Researcher: The target is a bacterial multi-ubiquitin domain-containing protein: MSESNVFEAEDVSAAVQAGRPVRDHGPYSVLIGDEALRFVGAVINDPIVTGSQILALARIRNAVEHQVFQILVTGRLEEISPDESVDLRAAGVEKFIVFESDSSYRMLVNDQSLEWGARQISGATLKTLAGVDVNDFDVWEIIVGGKDNLIGNKEFVDLTKPGVERFATKRFEAHIVVNAKPKIVHSRSLSYRDLVELAFPGSPHPANTVYTIDYDNGPHEFPEGSVVDGQYVHVKEGMEFYVIVSDQS

The starting nanobody, numbered sequentially like the target, is: QVQLVESGGGLVQAGGSLRLSCAASGRTNLYTRMAWFRRAPGKEREFVAAIRLSSDSTYYTDSVKGRFTISRDHAKNTVSLQMNSLRPEDTAVYYCAAIRRRRLLPENVESWGQGTRVTVSA

The two are predicted to dock like this:
């Protein structure tokens, strides 16, 4: 048997994400990030933290020009005043964000009201705050009385513009055709094996069977082509695939 | 621009109650807090109470804690101030304010209402 008097700081984010109680005594490791959701670990001994202490850990001297937000495990963003206290053991706080701004903006994401400390937000950030995979989902700006606007992962939306207030996420969906049969897919790429299964669903696919896969109506740069085992193809709305057994020897 | 309209002011005896209301219209998505300020005769506007629109968190100046309650109706986009146990020193013109900045100061107010008078008699 081995004994150790050495222990690590309590990882607050990991504990909260796992749904386990945060340890009663320090030290604690907390995540502090910026508006790009880039997080760095910082250690604090006291489980009762203030907004000023978070700013100090981020090496911010001018509290007046900065805001601290907590990200709760529920996905909610809540501002912490410099003298406001949060108990890491009880609050459900996953992470902290420091904004270089004293102004904030209100928006709805999947009908949940959020406050954001910068005038711009990216599509990828919106999806992360919504708790969805940034590649498997799309995010839309909801336009009342008009066509909703798809927001790319690297595209920024200006929250100060008129009518910019509501966003919704939806799982990616593309309508393709495989061997003249319509299919709906929820991935932005398909493997050779994915296409075989789409073409012959529920059929055995022996390892020694070779399929020829061709497509047309593909992405603008490669409107037609072939897919071999080990390859993936980028999905485009309306793409057509032709999957046949080619190895007869 | 946000338009703010207050109502509910009046004359009341000390110990009484009043409820102020503020209706907001226009580009309401551009501010994050609604607040009440007041101006007593011969004084500057001072902060009374605020509510954060994203969380319904409330803030009060010390002299009104326990007596005043700020609340809002999400459906009507209105904010109310319930004033109980009123004192003569609460006599003031009460202003509804829309704020985007964290600090609850008159110079940070984006839009003001016209004000509603509250008079508390001895």
């Amino acid at each position: 048997m081995s004994e150790s008097n050495v222990f690590e700081a309590e990882d607050v984010s990991a504990a909260v994400q796992a749904g386990r109680p945060v340890r009663d005594h320090g030290p604690y490791s907390v995540l502090i990030g910026d508006e790009a959701l880039r997080f760095v670990g910082a250690v604090i001994n006291d489980p009762i933290v203030t907004g000023s202490q978070i700013l100090a850990l981020a090496r911010i001297r001018n509290a007046v020009e900065h805001q601290v937000f907590q990200i709760l495990v529920t996905g909610r963003l809540e501002e912490i005043s410099p003298d406001e206290s949060v108990d890491l053991r009880a609050a459900g706080v996953e992470k902290f964000i420091v904004f270089e701004s004293d102004s904030s903006y209100r928006m709805l994401v999947n009908d949940q009201s959020l406050e954001w400390g910068a005038r711009q937000i990216s599509g990828a950030t919106l999806k992360t705050l919504a708790g969805v995979d940034v590649n498997d989902f799309d995010v839309w700006e909801i336009i009342v009385g008009g066509k909703d606007n798809l927001i790319g992962n690297k595209e920024f939306v200006d929250l100060t513009k008129p009518g910019v207030e509501r966003f919704a996420t939806k799982r990616f969906e593309a309508h393709i055709v495989v061997n003249a049969k319509p299919k709906i897919v929820h991935s932005r790429s398909l493997s050779y094996r994915d296409l075989v299964e789409l073409a012959f669903p529920g059929s055995p696919h022996p390892a020694n069977t070779v399929y020829t896969i061709d497509y047309d109506n593909g992405p603008h740069e490669f409107p037609e082509g072939s897919v071999v085992d080990g390859q993936y193809v980028h999905v485009k709305e309306g793409m057509e695939f032709y999957v046949i057994v080619s190895d007869q020897s | 621009q946000v338009q703010l309209v207050e109502s509910g002011g009046g004359l009341v005896q000390a110990g009484g109650s009043l409820r102020l209301s503020c209706a907001a219209s226009g580009r309401t998505n551009l501010y994050t807090r609604m607040a009440w300020f007041r101006r007593a005769p011969g004084k500057e506007r001072e902060f009374v109470a605020a509510i954060r629109l994203s969380s319904d968190s409330t803030y009060y100046t010390d002299s009104v804690k326990g007596r005043f309650t700020i609340s809002r109706d999400h459906a009507k986009n209105t904010v109310s101030l319930q004033m109980n146990s009123l004192r003569p020193e609460d006599t003031a013109v009460y202003y509804c304010a829309a704020i985007r900045r964290r600090r609850l100061l008159p110079e940070n107010v984006e839009s003001w209402g016209q004000g509603t008078r509250v008079t508390v008699s001895a």

Modeller: All structures and binding outcomes here are computed estimates, and none has been measured.

Researcher: The first candidate is Arg27Gln/Arg100Ser. Binder Arg27 touches target Thr160 and Pro162, while binder Arg100 lies against target Ser103 and Tyr105 and pairs backbones with Ser104. Is my colleague right to expect poorer binding?

Modeller: Yes, predicted binding is worse, so the start remains the reference. No reliable pose emerges. Shorter side chains may lose the arginines' packing, but their effects can't be separated.

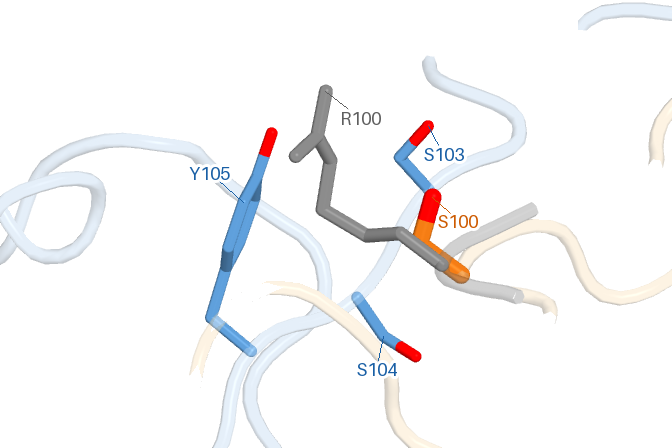
Arg100Ser is shown near target Ser103, Ser104 and Tyr105, with the old side chain gray, the new one orange and target residues blue. Dashes in these pictures mark polar contacts in a single prediction; the text goes by what most predictions agree on, which may be fewer bonds.

Researcher: In CDR1, Leu30 rests on target Thr160. Binder Thr32 hydrogen-bonds to target Ser104 and nestles against Tyr105, Arg106 and Glu115. Does Leu30Asp/Thr32His improve binding?

Modeller: No, it makes predicted binding far worse, with no dependable placement. Histidine may crowd threonine's niche, or aspartate's charge may be costly to bury.

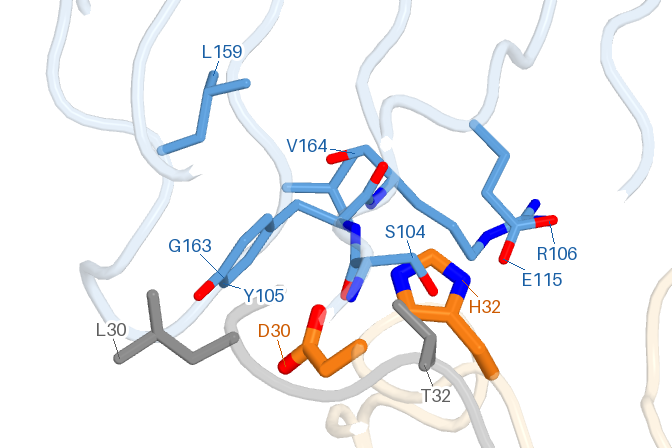
Leu30Asp/Thr32His is shown with target Ser104, Tyr105, Arg106, Glu115 and Leu159.

Researcher: How does Thr32Trp/Arg100His look? Both original residues touch target Ser104 and Tyr105.

Modeller: Poor; computed binding deteriorates sharply, and the pose is uncertain. Tryptophan is probably too bulky here, though losing the arginine could also contribute.

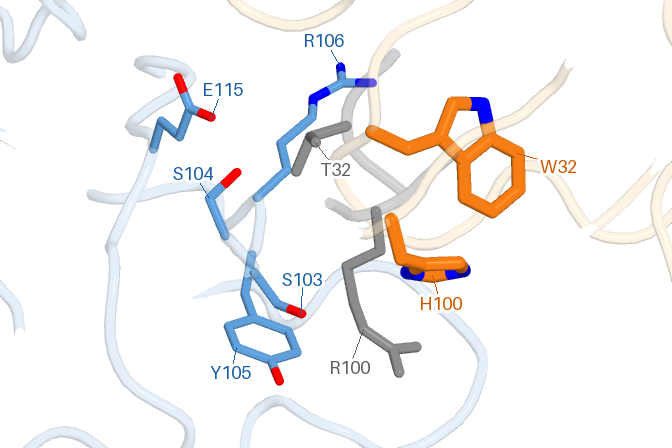
Thr32Trp/Arg100His is shown with target Ser103 through Arg106 and Glu115.

Researcher: Could Leu30Tyr/Arg100Leu cost the binder some grip? It replaces the leucine on target Thr160 and the arginine along target Ser103 to Tyr105.

Modeller: Yes, the modelled grip loosens greatly. Without a trustworthy pose, I can only suggest that the tyrosine ring or the branched leucine fits badly.

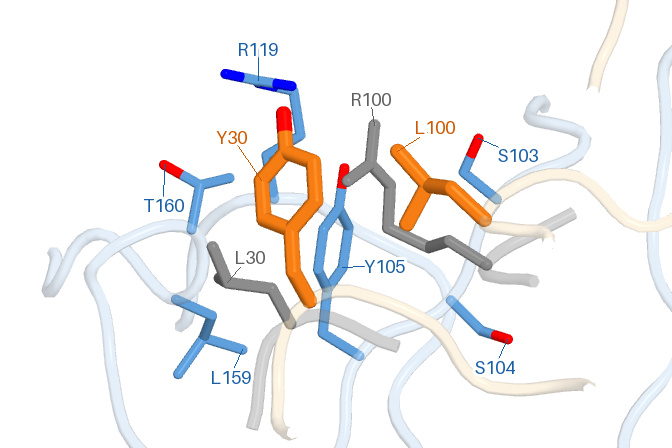
Leu30Tyr/Arg100Leu is shown with target Ser103, Tyr105, Leu159 and Thr160.

Researcher: Thr32Asn alone changes the hydrogen-bond partner of target Ser104. Does it bind more poorly than the reference, as my colleague thinks?

Modeller: No, predicted binding is comparable, and the reference stays. Asn32 hydrogen-bonds to target Ser104, including its backbone, and touches Glu115. Binder Asn29 gains a backbone bond with target Arg106, while binder Arg33 loses its salt bridge to target Glu115. Another compact polar residue seems able to do threonine's job.

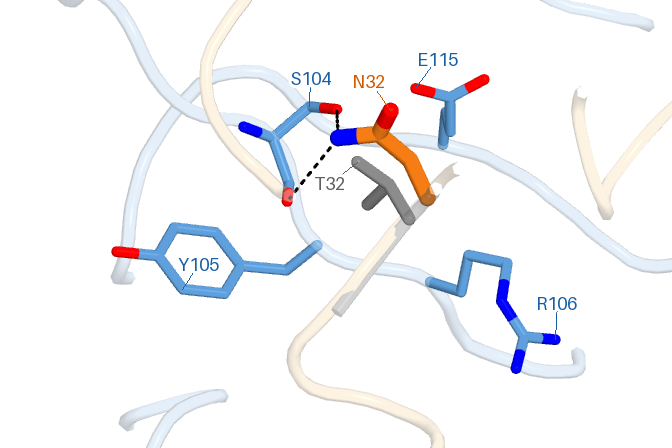
Thr32Asn is shown with target Ser104, Tyr105, Arg106 and Glu115.

Researcher: In the reference, target Glu115 takes that salt bridge from binder Arg33 and a hydrogen bond from Ser54 in CDR2. Does Arg33Lys/Ser54Val improve binding?

Modeller: Yes, by a large predicted margin, and this becomes the reference. Lys33 only grazes target Ser104, but Val54 settles against target Arg106, Ser113, Leu114 and Glu115. Even charged residues offer carbon surfaces, so nonpolar packing on these strands may outweigh the lost polar bonds. Neither mutation is tested alone, however.

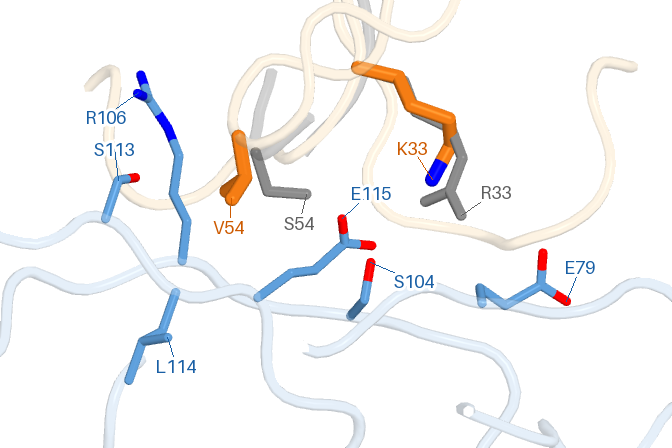
Arg33Lys/Ser54Val is shown with target Ser104, Arg106, Ser113, Leu114 and Glu115.

Researcher: How does Leu30Ser/Tyr31Trp look? Binder Leu30 touches target Thr160, and binder Tyr31 bonds to target Arg106 through its own backbone.

Modeller: Promising: predicted binding improves, and both mutations join the reference. Trp31 keeps that bond. Ser30 lies against target Tyr105 and Arg106, pairs backbones with Arg106 and hydrogen-bonds to the Leu159 backbone. Binder Thr28 switches its backbone bond from target Arg106 to Gly163. A small polar residue may seat the loop better, although tryptophan may share the credit.

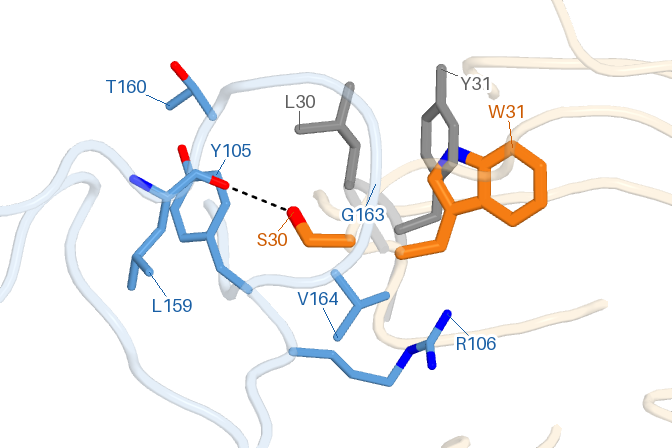
Leu30Ser/Tyr31Trp is shown with target Tyr105, Arg106, Leu159, Thr160 and Gly163.

Researcher: Binder Ser55 touches target Glu78, and binder Arg100 still engages target Ser104 and Tyr105. Could Ser55Pro/Arg100Leu weaken the hold?

Modeller: Yes, the predicted hold is far weaker, with no convincing pose. Proline may distort CDR2. Every candidate replacing Arg100 has also fared worse, though always with another mutation alongside.

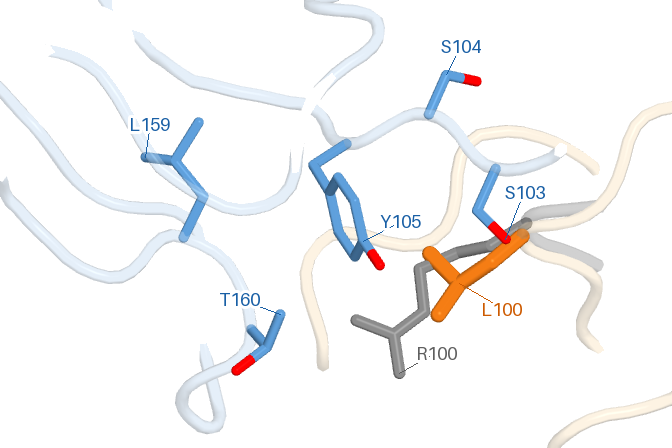
Arg100Leu is shown with target Ser103, Ser104, Tyr105, Leu159 and Thr160.

Researcher: Ser30Ala/Ser55Ile replaces the serines contacting target Leu159 and Glu78, respectively. My colleague expects poorer binding. Do you agree?

Modeller: Yes, computed binding is much poorer. Ala30 keeps the contacts with target Tyr105 and Arg106 but has no hydroxyl for Leu159. Ile55 leaves target Glu78 and merely brushes Arg76. Either loss could explain the drop.

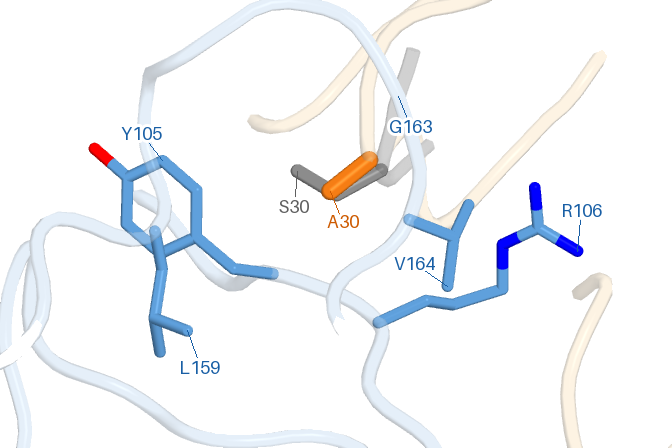
Ser30Ala is shown with target Tyr105, Arg106, Leu159, Gly163 and Val164.

Researcher: Binder Trp31 contacts target Arg106 only through its own backbone. Does Trp31Leu improve binding?

Modeller: No, it makes predicted binding worse. Leu31 keeps the bond, but binder Thr28 loses target Gly163, and binder Ser30 loses both its bond to target Leu159 and its packing against Arg106. The large ring may help indirectly by shaping CDR1.

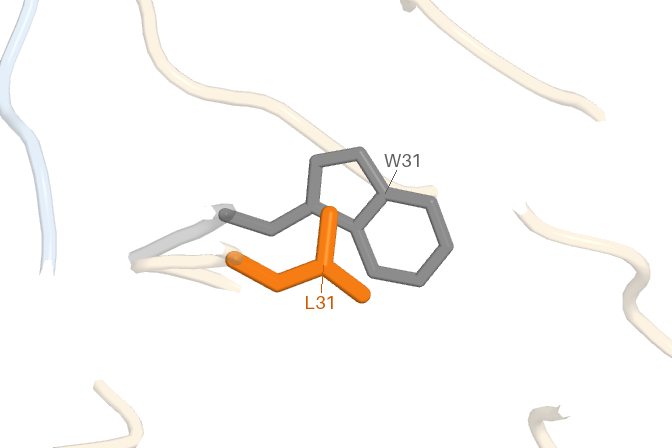
Trp31Leu is shown, with no target residue near enough to draw.

Researcher: How does Ser30Pro/Val54Leu look? Binder Ser30 pairs backbones with target Arg106, and binder Val54 sits against target Arg106 and Ser113 to Glu115.

Modeller: Poor; modelled binding falls steeply, and no pose is credible. Proline lacks both serine's hydroxyl and its backbone amide hydrogen, while leucine may overfill valine's space. Either could be responsible.

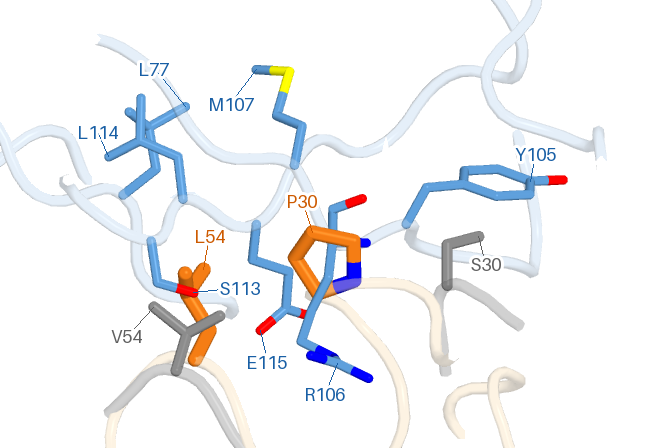
Ser30Pro/Val54Leu is laid onto the reference pose near target Tyr105, Arg106, Ser113, Leu114 and Glu115.

Researcher: Ile99 in CDR3 makes no lasting target contact. Could Ile99Leu cost some grip?

Modeller: No, the predicted grip tightens, making this the reference. Leu99 has no consistent contact either, and binder Arg102 loses a hydrogen bond to the target's Ala63 backbone. The contacts don't explain the gain.

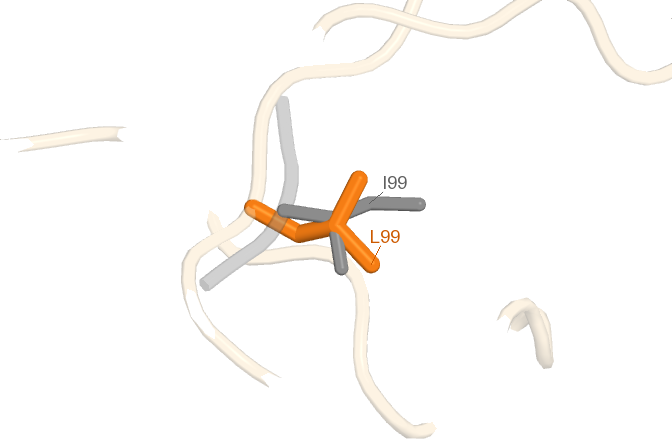
Ile99Leu is shown, with no target residue near enough to draw.

Researcher: Binder Ser30 now bonds to the backbones of target Arg106, Leu159 and Gly163. Is my colleague right that Ser30Val binds more poorly?

Modeller: Yes, far more poorly in the prediction. Val30 only skims those residues and their neighbours, and binder Trp31 loses its bond to target Arg106. Valine lacks the hydroxyl, and its branching next to the backbone probably keeps the loop from seating closely.

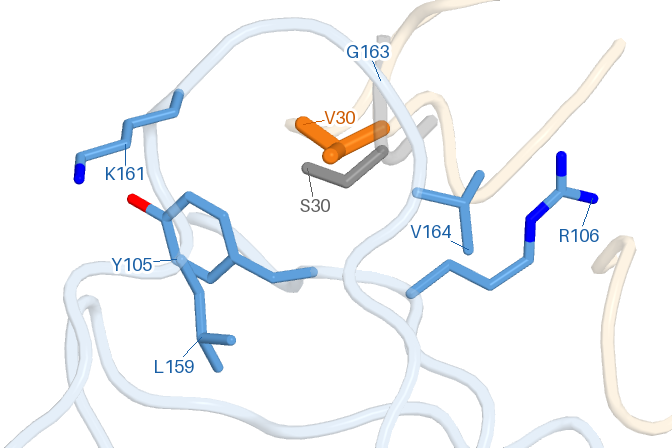
Ser30Val is shown with target Tyr105, Arg106, Leu159, Lys161, Gly163 and Val164.

Researcher: Binder Thr32 still bonds to target Ser104, beside Tyr105, Arg106 and Glu115. Does Thr32Lys improve binding?

Modeller: No, it makes computed binding far worse and leaves the pose unresolved. Although target Glu115 offers an opposite charge, lysine is probably too long for this niche and may be repelled by target Arg106.

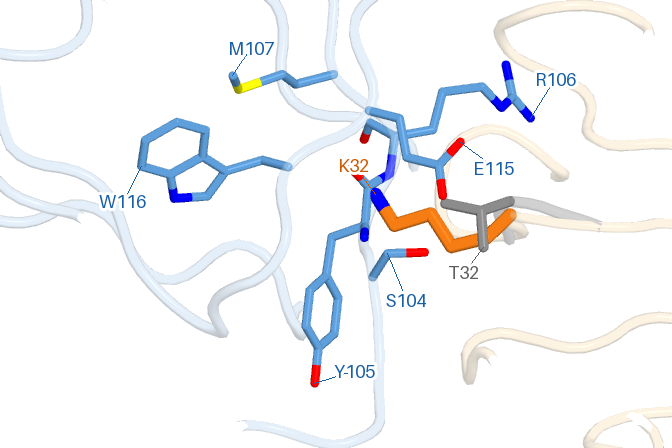
Thr32Lys is laid onto the reference pose near target Ser104, Tyr105, Arg106 and Glu115.

Researcher: How does Thr32Lys/Arg101Asn look? Along with that threonine, it replaces a CDR3 arginine salt-bridged to target Asp102.

Modeller: Poor; predicted binding is far below the reference, again without a reliable pose. Asparagine cannot form the salt bridge, but lysine alone already causes a large drop, so the cost of Arg101Asn is unclear.

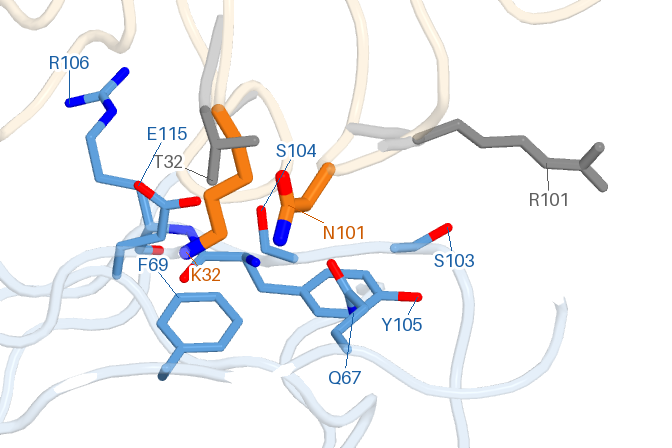
Thr32Lys/Arg101Asn is laid onto the reference pose near target Gln67, Phe69, Ser104, Arg106 and Glu115.

Researcher: Which design is best overall?

Modeller: The one carrying Leu30Ser/Tyr31Trp/Arg33Lys/Ser54Val/Ile99Leu, which has a confidently modelled interface and is predicted to bind far better than the start: QVQLVESGGGLVQAGGSLRLSCAASGRTNSWTKMAWFRRAPGKEREFVAAIRLVSDSTYYTDSVKGRFTISRDHAKNTVSLQMNSLRPEDTAVYYCAALRRRRLLPENVESWGQGTRVTVSA

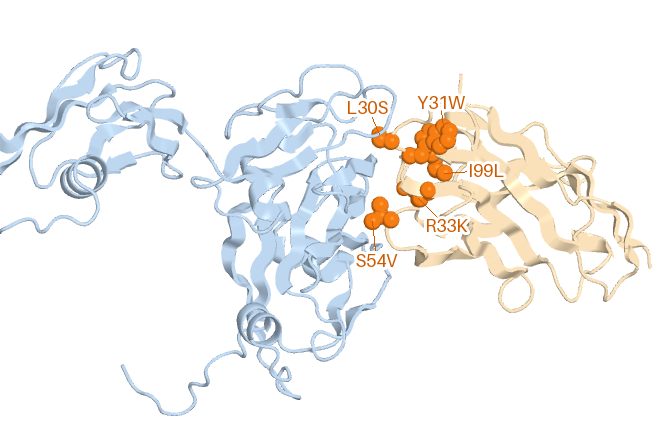
The final complex is shown with the target pale blue, the binder pale orange and side chains differing from the start as orange spheres.

Researcher: What does this target want from a binder?

Modeller: The predictions favor a CDR1 held closely against target Ser104 to Arg106 and the Leu159 to Gly163 loop, largely through backbone hydrogen bonds. In the binder, that means serine's small size and hydroxyl at 30, tryptophan over leucine at 31, and a compact polar threonine or asparagine at 32.

They also favor valine at 54 against the target's strands, in combination with lysine at 33, and leucine at 99 for reasons that remain unclear. Binder arginines complete the modelled interface: Arg52 pairs with target Glu79 and Glu115, Arg100 lies along target Tyr105, and Arg101 and Arg102 engage target Asp102, though none is tested alone.

The clearest things to avoid are valine at 30 and lysine at 32. Paired mutations also argue, less directly, against bulky rings at 32, other replacements for Ser30, and giving up Ser55 or Arg100.